Variants of a nanobody against a DUF538 domain-containing protein

The target is a DUF538 domain-containing protein: MSLNTILTWSLVFFLFLTVSDQKPTAYDAVKSYNLPPGILPKGVVDYELNPKTGDFKVYFNGTCDFSIQSYQLKYKSTISGVISAGQVKNLKGVSVKVLFFWVNIVEVSLDGGDLDFSVGIASASFPAVDFEESPQCGCGFDCNGLLFSS

The starting nanobody, numbered sequentially along its chain, is: AVQLQASGGGFVQPGGSLRLSCAASGFLPNVVLSGWFRQAPGKEREFVSAILLVNDNTYYADSVKGRFTISRDNSKNTVYLQMNSLRAEDTATYYCARVAPDSARGGPKAGNLIVWGQGTQVTVSS

Structure prediction before any mutation:
């Protein structure tokens, strides 16, 4: 075994070791699909993603309720769907309150600078820049945080 | 502006039936929910029934559950309230409503928009 062969093996082995297979956070995964991380609230405990199909599940410790503007939102302890570039389809476990009822949000999509949240037959749009940070359960974006610093 | 008109009210004896209709006079996009409310003289407007247009799930106030049925006809853009076993306490002006998201481009007032119809009188008396 030559010295060059040993050095080549060591370099290849070192490159495999430095290419860590550490799991990206759920927020990093969302960003890799060209979506702002704020479509997920803080408190993700784990997630599953099939990169070939985009099928995902995201796990929280419990139900996460908060408001964005006048819309009341609920994330169940498990949410699921199909993620692709700029879009989440077949979303389950995320709801918006309409009068007295919780209506499932089935799609989130980025259109230009806006995020569109759809219940199927109706949707609302928000500036995507508002979702560069994740909302907190309970207080949403209004948590005495970066949004009100002066 | 879109107007909703409730119709089909009238005078009926206790135990009788009426069917209310709610029609729109124009196009109202993005509607998520259609509902019925009522208001008796000297009282606040109260919820009666609703139908979620995404899945046709229905909801009823406890006072009308089992007696009233909400339905819709998409081909006519019309929502109905079938009222059976009517009681004197059902006497009120009945209003229909439709709920759509208000287009939200920031601001603290973005939320659902409620469009109200003109009412139809229901009187239940001997």
């Amino acid at each position: 075994m030559s010295l060059n062969t040993i050095l080549t093996w060591s370099l290849v082995f070192f490159l495999f070791l430095t290419v860590s297979d550490q799991k990206p956070t759920a927020y990093d995964a969302v960003k890799s699909y060209n979506l702002p991380p704020g479509i997920l609230p803080k408190g993700v405990v784990d997630y599953e993603l099939n990169p070939k199909t985009g099928d995902f599940k995201v796990y929280f410790n419990g139900t996460c309720d908060f408001s964005i503007q006048s819309y009341q939102l609920k994330y169940k302890s498990t949410i699921s769907g199909v993620i692709s570039a700029g879009q989440v389809k077949n979303l389950k476990g995320v709801s918006v309150k309409v009068l007295f009822f919780w209506v499932n949000i089935v799609e989130v999509s980025l259109d230009g600078g806006d995020l569109d949240f759809s219940v199927g037959i109706a949707s609302a749009s928000f500036p995507a820049v508002d979702f560069e940070e994740s909302p907190q359960c309970g207080c949403g974006f209004d948590c005495n945080g970066l949004l009100f610093s002066s | 502006a879109v107007q909703l008109q409730a119709s089909g009210g009238g005078f009926v004896q206790p135990g009788g039936s009426l069917r209310l209709s709610c029609a729109a006079s124009g196009f109202l996009p993005n509607v998520v929910l259609s509902g019925w409310f009522r208001q008796a003289p000297g009282k606040e407007r109260e919820f009666v029934s609703a139908i979620l247009l995404v899945n046709d799930n229905t909801y009823y106030a406890d006072s009308v559950k089992g007696r009233f049925t909400i339905s819709r006809d998409n081909s006519k853009n019309t929502v109905y309230l079938q009222m059976n076993s009517l009681r004197a306490e059902d006497t009120a002006t009945y209003y229909c409503a439709r709920v759509a998201p208000d287009s939200a481009r920031g601001g603290p007032k973005a939320g659902n928009l409620i469009v109200w119809g003109q009412g139809t009188q229901v009187t239940v008396s001997s």

All structures and binding effects described here are computed, not measured.

Trial 1. The edit G111I puts a branched side chain on a CDR3 glycine whose backbone forms a hydrogen bond with target Tyr71. It is predicted to diminish binding sharply, so the starting design remains the current lead. The variant cannot be placed reliably on the target, which leaves no new contacts to interpret. Glycine can adopt backbone angles that other residues resist, and the loop may depend on that freedom here.

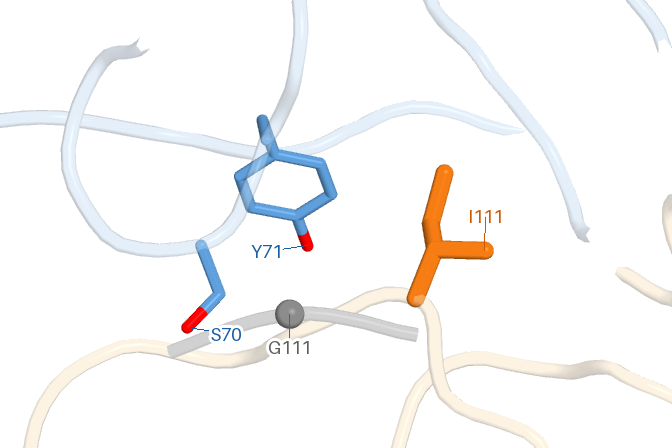
G111I is laid onto the earlier pose beside target Ser70 and Tyr71, with the old residue gray, the new one orange and the target residues blue. Each close-up shows one of several predicted models, with close polar atoms joined by dashes; the text goes by what most predictions agree on, which may be fewer bonds.

Trial 2. P108G replaces a CDR3 proline that only grazes target Gln69. A large boost in binding is predicted, and this variant becomes the current lead. Gly108 has just as little contact with the target, but its neighbors have more: binder Ser103 gains a hydrogen bond to the backbone of target Ser125, and binder Lys109 settles against Gln69. Binder Val54 loses its contact with target Val103. Removing the rigid proline ring probably lets the rest of CDR3 fit the surface more closely.

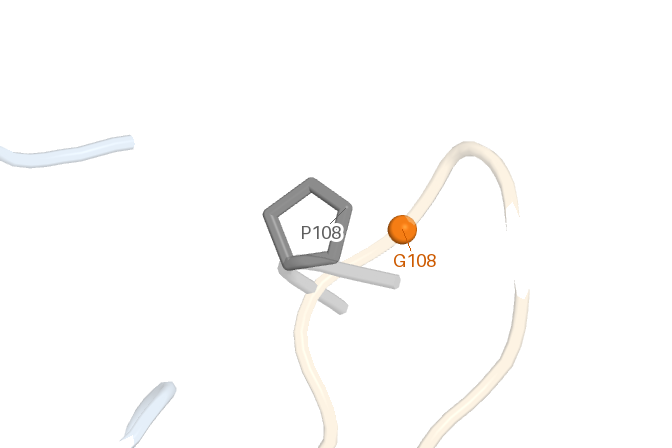
P108G is shown with the earlier binder laid onto the new pose and no target residue near enough to draw.

Trial 3. G111L places leucine at the glycine whose backbone bonds to target Tyr71. Predicted binding diminishes greatly relative to the current lead. Leu111 rests against target Ser70, but the Tyr71 bond disappears. So do the hydrogen bonds on either side, from binder Ala110 to the backbone of target Ser70 and from binder Asn112 to that of target Lys97. Making room for the side chain seems to distort this whole stretch, and a few contacts gained elsewhere do not compensate.

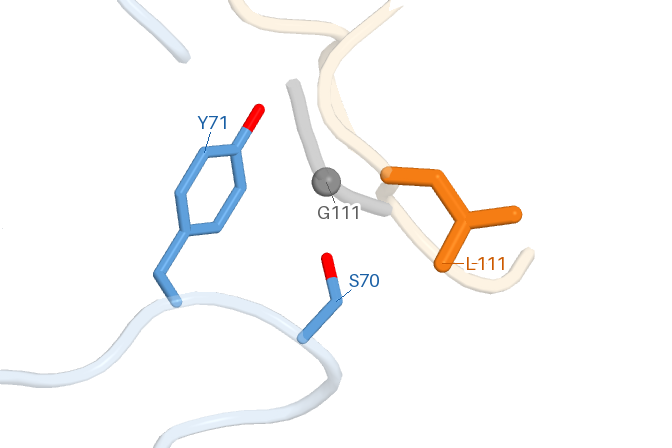
G111L appears with target Ser70 and Tyr71.

Trial 4. A104L enlarges a CDR3 alanine that lies against target Phe126 and shares a backbone-to-backbone hydrogen bond with target Ser125. The edit is predicted to diminish binding and is set aside. Leu104 keeps neither interaction and merely brushes target Gln69. A methyl group probably fits where the two backbones draw together, whereas leucine is too large to stay beside this target strand.

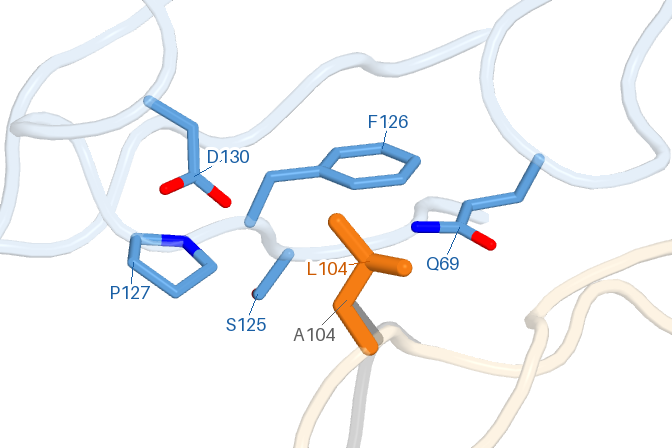
A104L is drawn with target Gln69, Ser125, Phe126, Pro127 and Asp130.

Trial 5. D102F exchanges a charged CDR3 residue, whose backbone bonds to target Tyr71, for an aromatic one. Binding is predicted to diminish steeply, and the current lead stands. Phe102 contacts target Tyr71, Val119, Ala122, Ser123 and Ala124, yet the hydrogen bond is gone. In CDR1, binder Asn30 loses its bond to the Ser123 backbone, and binder Leu33 leaves target Val98 and Leu99. The ring appears to win its contacts at the expense of more valuable ones.

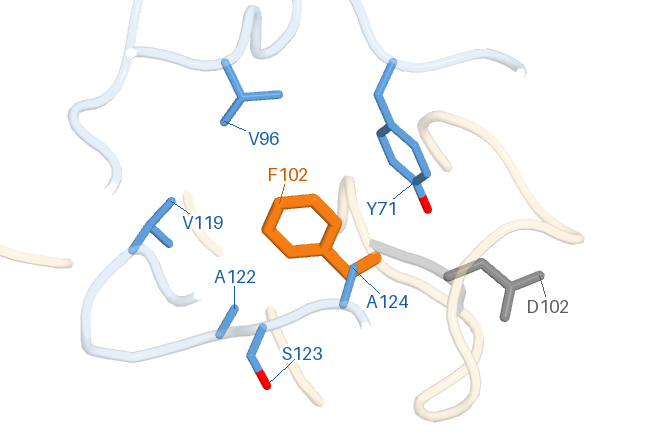
D102F is shown among target Tyr71, Val96, Val119, Ala122, Ser123 and Ala124.

Trial 6. D102L puts an aliphatic side chain in place of the same aspartate, with its backbone bond to target Tyr71. This edit is predicted to diminish binding, though less than phenylalanine does, and Asp102 stays. Leu102 preserves the bond, while binder Tyr59 and Lys109 lose contact with target Phe100 and Gln69, respectively, and some hydrophobic contacts form elsewhere. Since both nonpolar replacements fare poorly, aspartate's charge or small size may help the loop hold its shape.

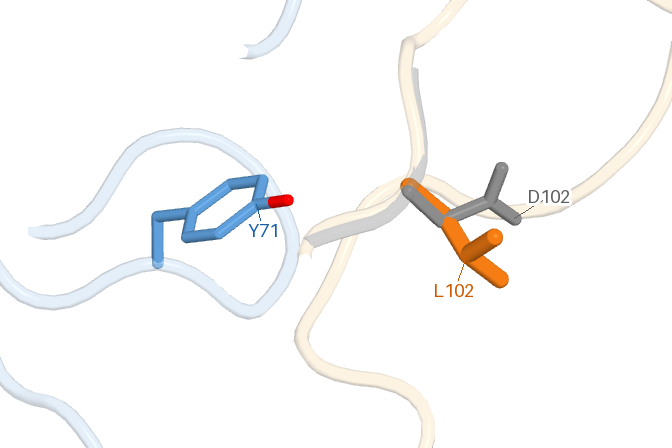
D102L is pictured next to target Tyr71.

Trial 7. S103I alters the CDR3 serine that touches target Ser125 and forms a hydrogen bond with its backbone. The prediction is for greatly diminished binding, so the serine is retained. Ile103 makes only glancing contact with target Tyr71, and the neighboring binder Ala104 loses its hold on both Ser125 and target Phe126. Isoleucine has no hydroxyl to offer the strand, and its bulk probably pushes this segment away.

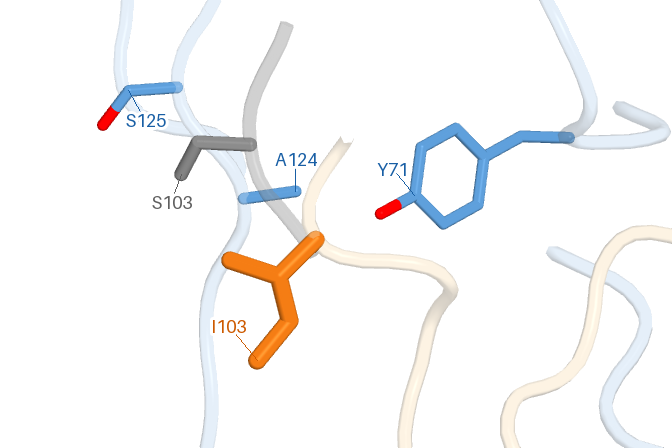
S103I appears alongside target Tyr71, Ala124 and Ser125.

Trial 8. V32M lengthens a CDR1 side chain that rests on target Val98. Predicted binding is essentially unchanged, and the current lead keeps its valine. Met32 maintains the Val98 contact and also reaches target Val119 and Ala122, while binder Lys109 slips off target Gln69. The added hydrophobic contact may be offset by that loss, or by the cost of holding a flexible methionine still.

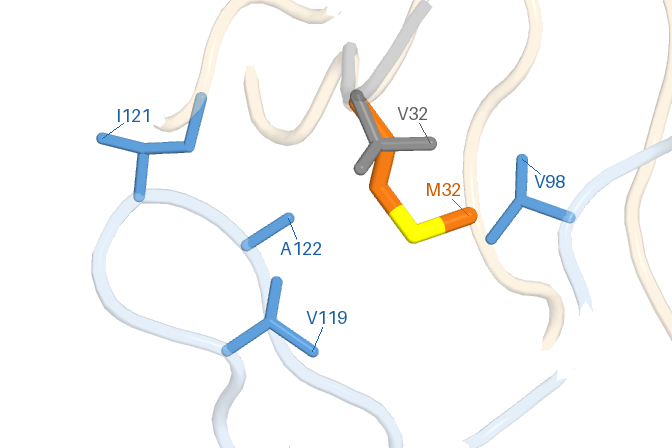
V32M is drawn with target Val98, Val119, Ile121 and Ala122.

Trial 9. N30I replaces a CDR1 asparagine that sits against target Ala122 and forms a hydrogen bond with the backbone of target Ser123. It is predicted to diminish binding severely and is not carried forward. Ile30 still touches Ala122 but cannot make the side-chain hydrogen bond. New hydrophobic contacts from binder Phe37 and Val54 do not make up the difference, which suggests that the polar link to the target backbone is an important anchor.

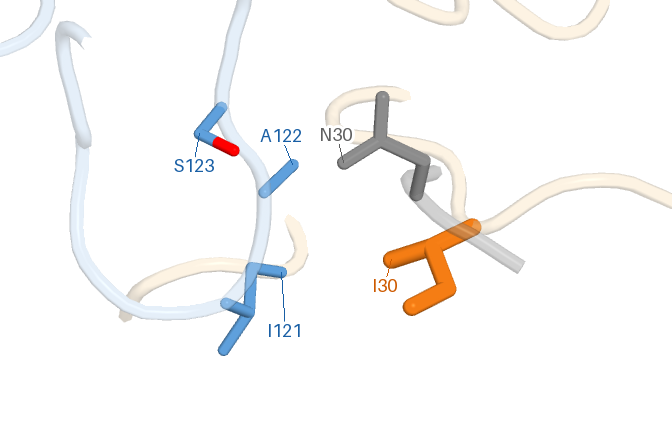
N30I is shown beside target Ile121, Ala122 and Ser123.

Trial 10. A110G removes the methyl group from a CDR3 alanine that leans on target Gln69 and bonds through its backbone to both Gln69 and target Ser70. The edit diminishes predicted binding, so Ala110 remains. Gly110 keeps hydrogen bonds to both residues, but neither it nor binder Lys109 now packs against Gln69. The methyl group likely contributes a little buried surface and steadies the loop.

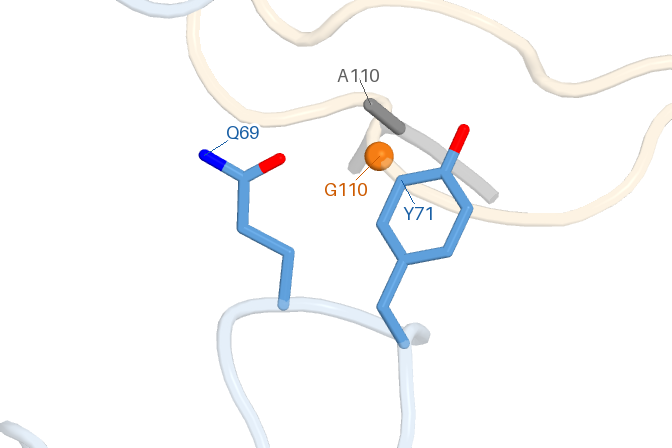
A110G is pictured with target Gln69 and Tyr71.

Trial 11. G111W introduces the largest side chain at the glycine whose backbone bonds to target Tyr71. Binding is predicted to diminish, though less than with isoleucine or leucine, and the current lead holds. The nanobody shifts on the target. Trp111 keeps the bond and spreads over a patch that includes target Tyr71, Val96, Val98, Val119 and Ala122. Meanwhile, binder Pro101 loses contact with Tyr71 and Ala122, and binder Asp102 loses its Tyr71 bond. All three replacements seem to disturb the fit that glycine allows, with tryptophan recovering part of the cost through hydrophobic contact.

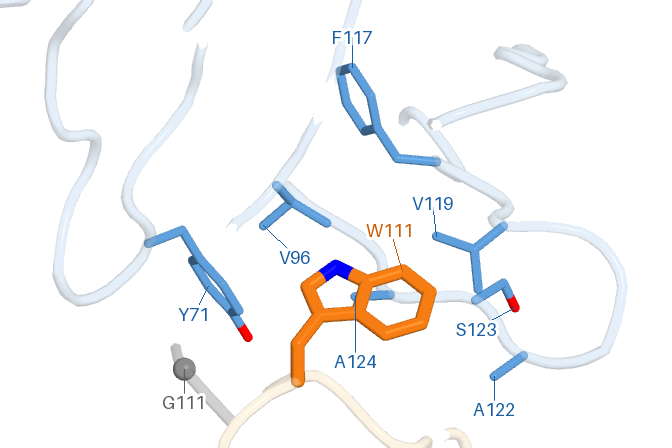
G111W is shown with the earlier binder laid onto the new pose, near target residues including Tyr71, Val96, Phe117, Val119 and Ala122.

Trial 12. N112L swaps a CDR3 asparagine for a nonpolar residue of similar size. The asparagine touches target Val98 and forms a hydrogen bond with the backbone of target Lys97. This edit is predicted to boost binding, and it joins P108G in the current lead. Leu112 stays against Val98 and gives up the hydrogen bond, while binder Lys109 loses its contact with target Gln69. No added contact explains the gain. Leucine may simply suit the valine better, since a polar amide must shed bound water to enter an interface.

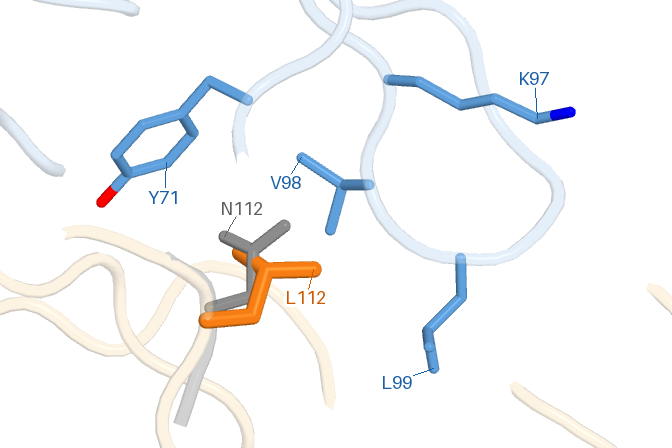
N112L appears with target Tyr71, Lys97, Val98 and Leu99.

Trial 13. L33I moves the branch point of a CDR1 side chain nestled among target Val98, Leu99 and Phe101. Predicted binding diminishes drastically, and Leu33 is kept. No dependable structure of the complex emerges, so contacts cannot explain the result. One possibility is that isoleucine, which branches nearer the backbone, cannot fill the same space despite being similarly hydrophobic.

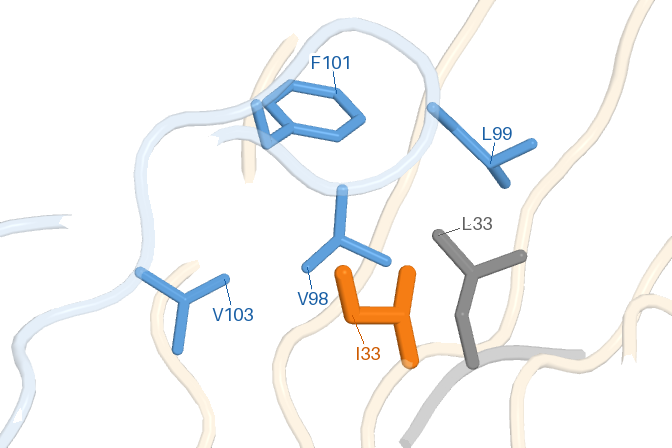
L33I is drawn with target Val98, Leu99, Phe101 and Val103.

Trial 14. N30T puts a shorter polar residue where asparagine touches target Ala122 and bonds to the backbone of target Ser123. It is predicted to diminish binding greatly, leaving the current lead in place. The variant's position on the target is too uncertain for its contacts to be read. Together with N30I, this suggests that the site needs the reach of asparagine's amide, or tolerates branching near the backbone poorly.

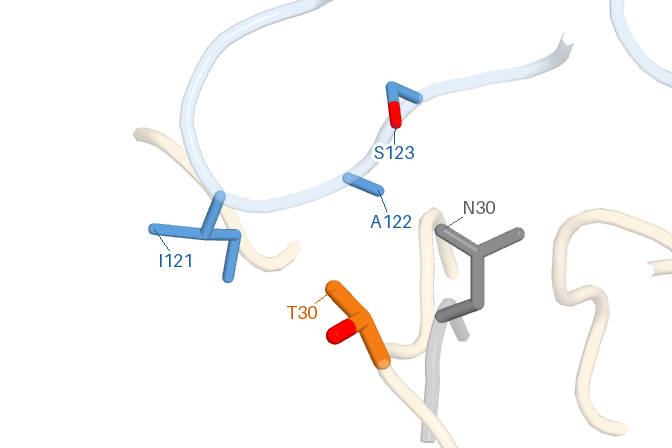
N30T is pictured near target Ile121, Ala122 and Ser123.

Trial 15. P101F replaces a CDR3 proline that contacts target Tyr71, Ala122 and Ser123. The edit boosts predicted binding and enters the current lead. Binder Phe101 retains those partners and extends to target Val96, Val98 and Val119. Nearby contacts adjust: binder Asn30, Ala50 and Val54 gain some, while binder Leu52 and Tyr59 lose some. The ring covers much the same patch as the aromatics tried at binder positions 102 and 111. The likely difference is that from position 101 it gets there with the surrounding hydrogen bonds intact.

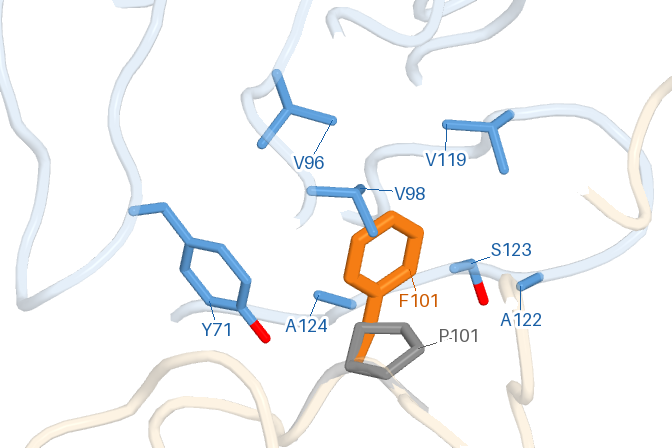
P101F is shown among target Tyr71, Val96, Val98, Val119, Ala122, Ser123 and Ala124.

The best design overall carries P101F/P108G/N112L, which together are predicted to boost binding greatly over the start, with a confidently modelled interface. Its sequence is: AVQLQASGGGFVQPGGSLRLSCAASGFLPNVVLSGWFRQAPGKEREFVSAILLVNDNTYYADSVKGRFTISRDNSKNTVYLQMNSLRAEDTATYYCARVAFDSARGGGKAGLLIVWGQGTQVTVSS

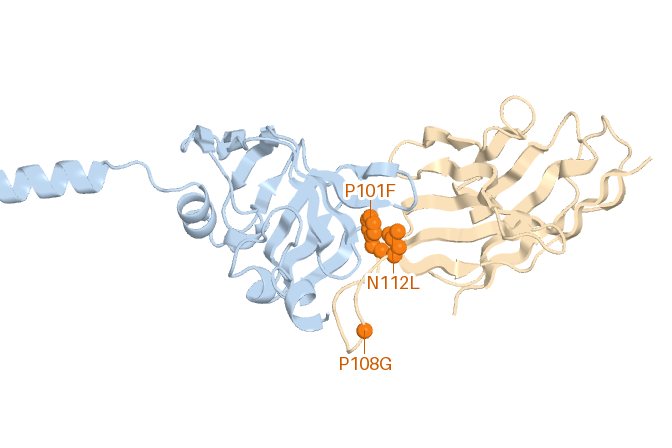
The whole final complex is shown with the target pale blue, the binder pale orange and the P101F/P108G/N112L side chains as orange spheres.

Against this target, the predictions favor a binder that covers the hydrophobic surface while preserving the hydrogen bonds around it. Phenylalanine at binder position 101 suits the patch formed by target Tyr71, Val96, Val98 and Val119. Leucines at binder positions 33 and 112 suit target Val98, as does either valine or methionine at 32. Binder Phe47, Ala50, Leu52, Val54 and Tyr59 extend the modelled coverage over target Phe100, Phe101, Val103 and Ile121, although no trial tests them.

For the polar contacts, the predictions favor binder Asn30 against the backbone of target Ser123, and the small binder residues Ser103 and Ala104 along target Ser125 and Phe126. Binder Asp102, Ala110 and Gly111 supply backbone bonds to the target stretch from Gln69 to Tyr71. Glycine is preferred to proline at binder position 108, probably because it lets CDR3 settle.

The binder edits to avoid are bulky side chains at 103, 104 or 111, large nonpolar ones at 102, branching next to the backbone at 30 or 33, and glycine at 110. Extra hydrophobic contact is expected to help only where the anchoring residues can stay in place.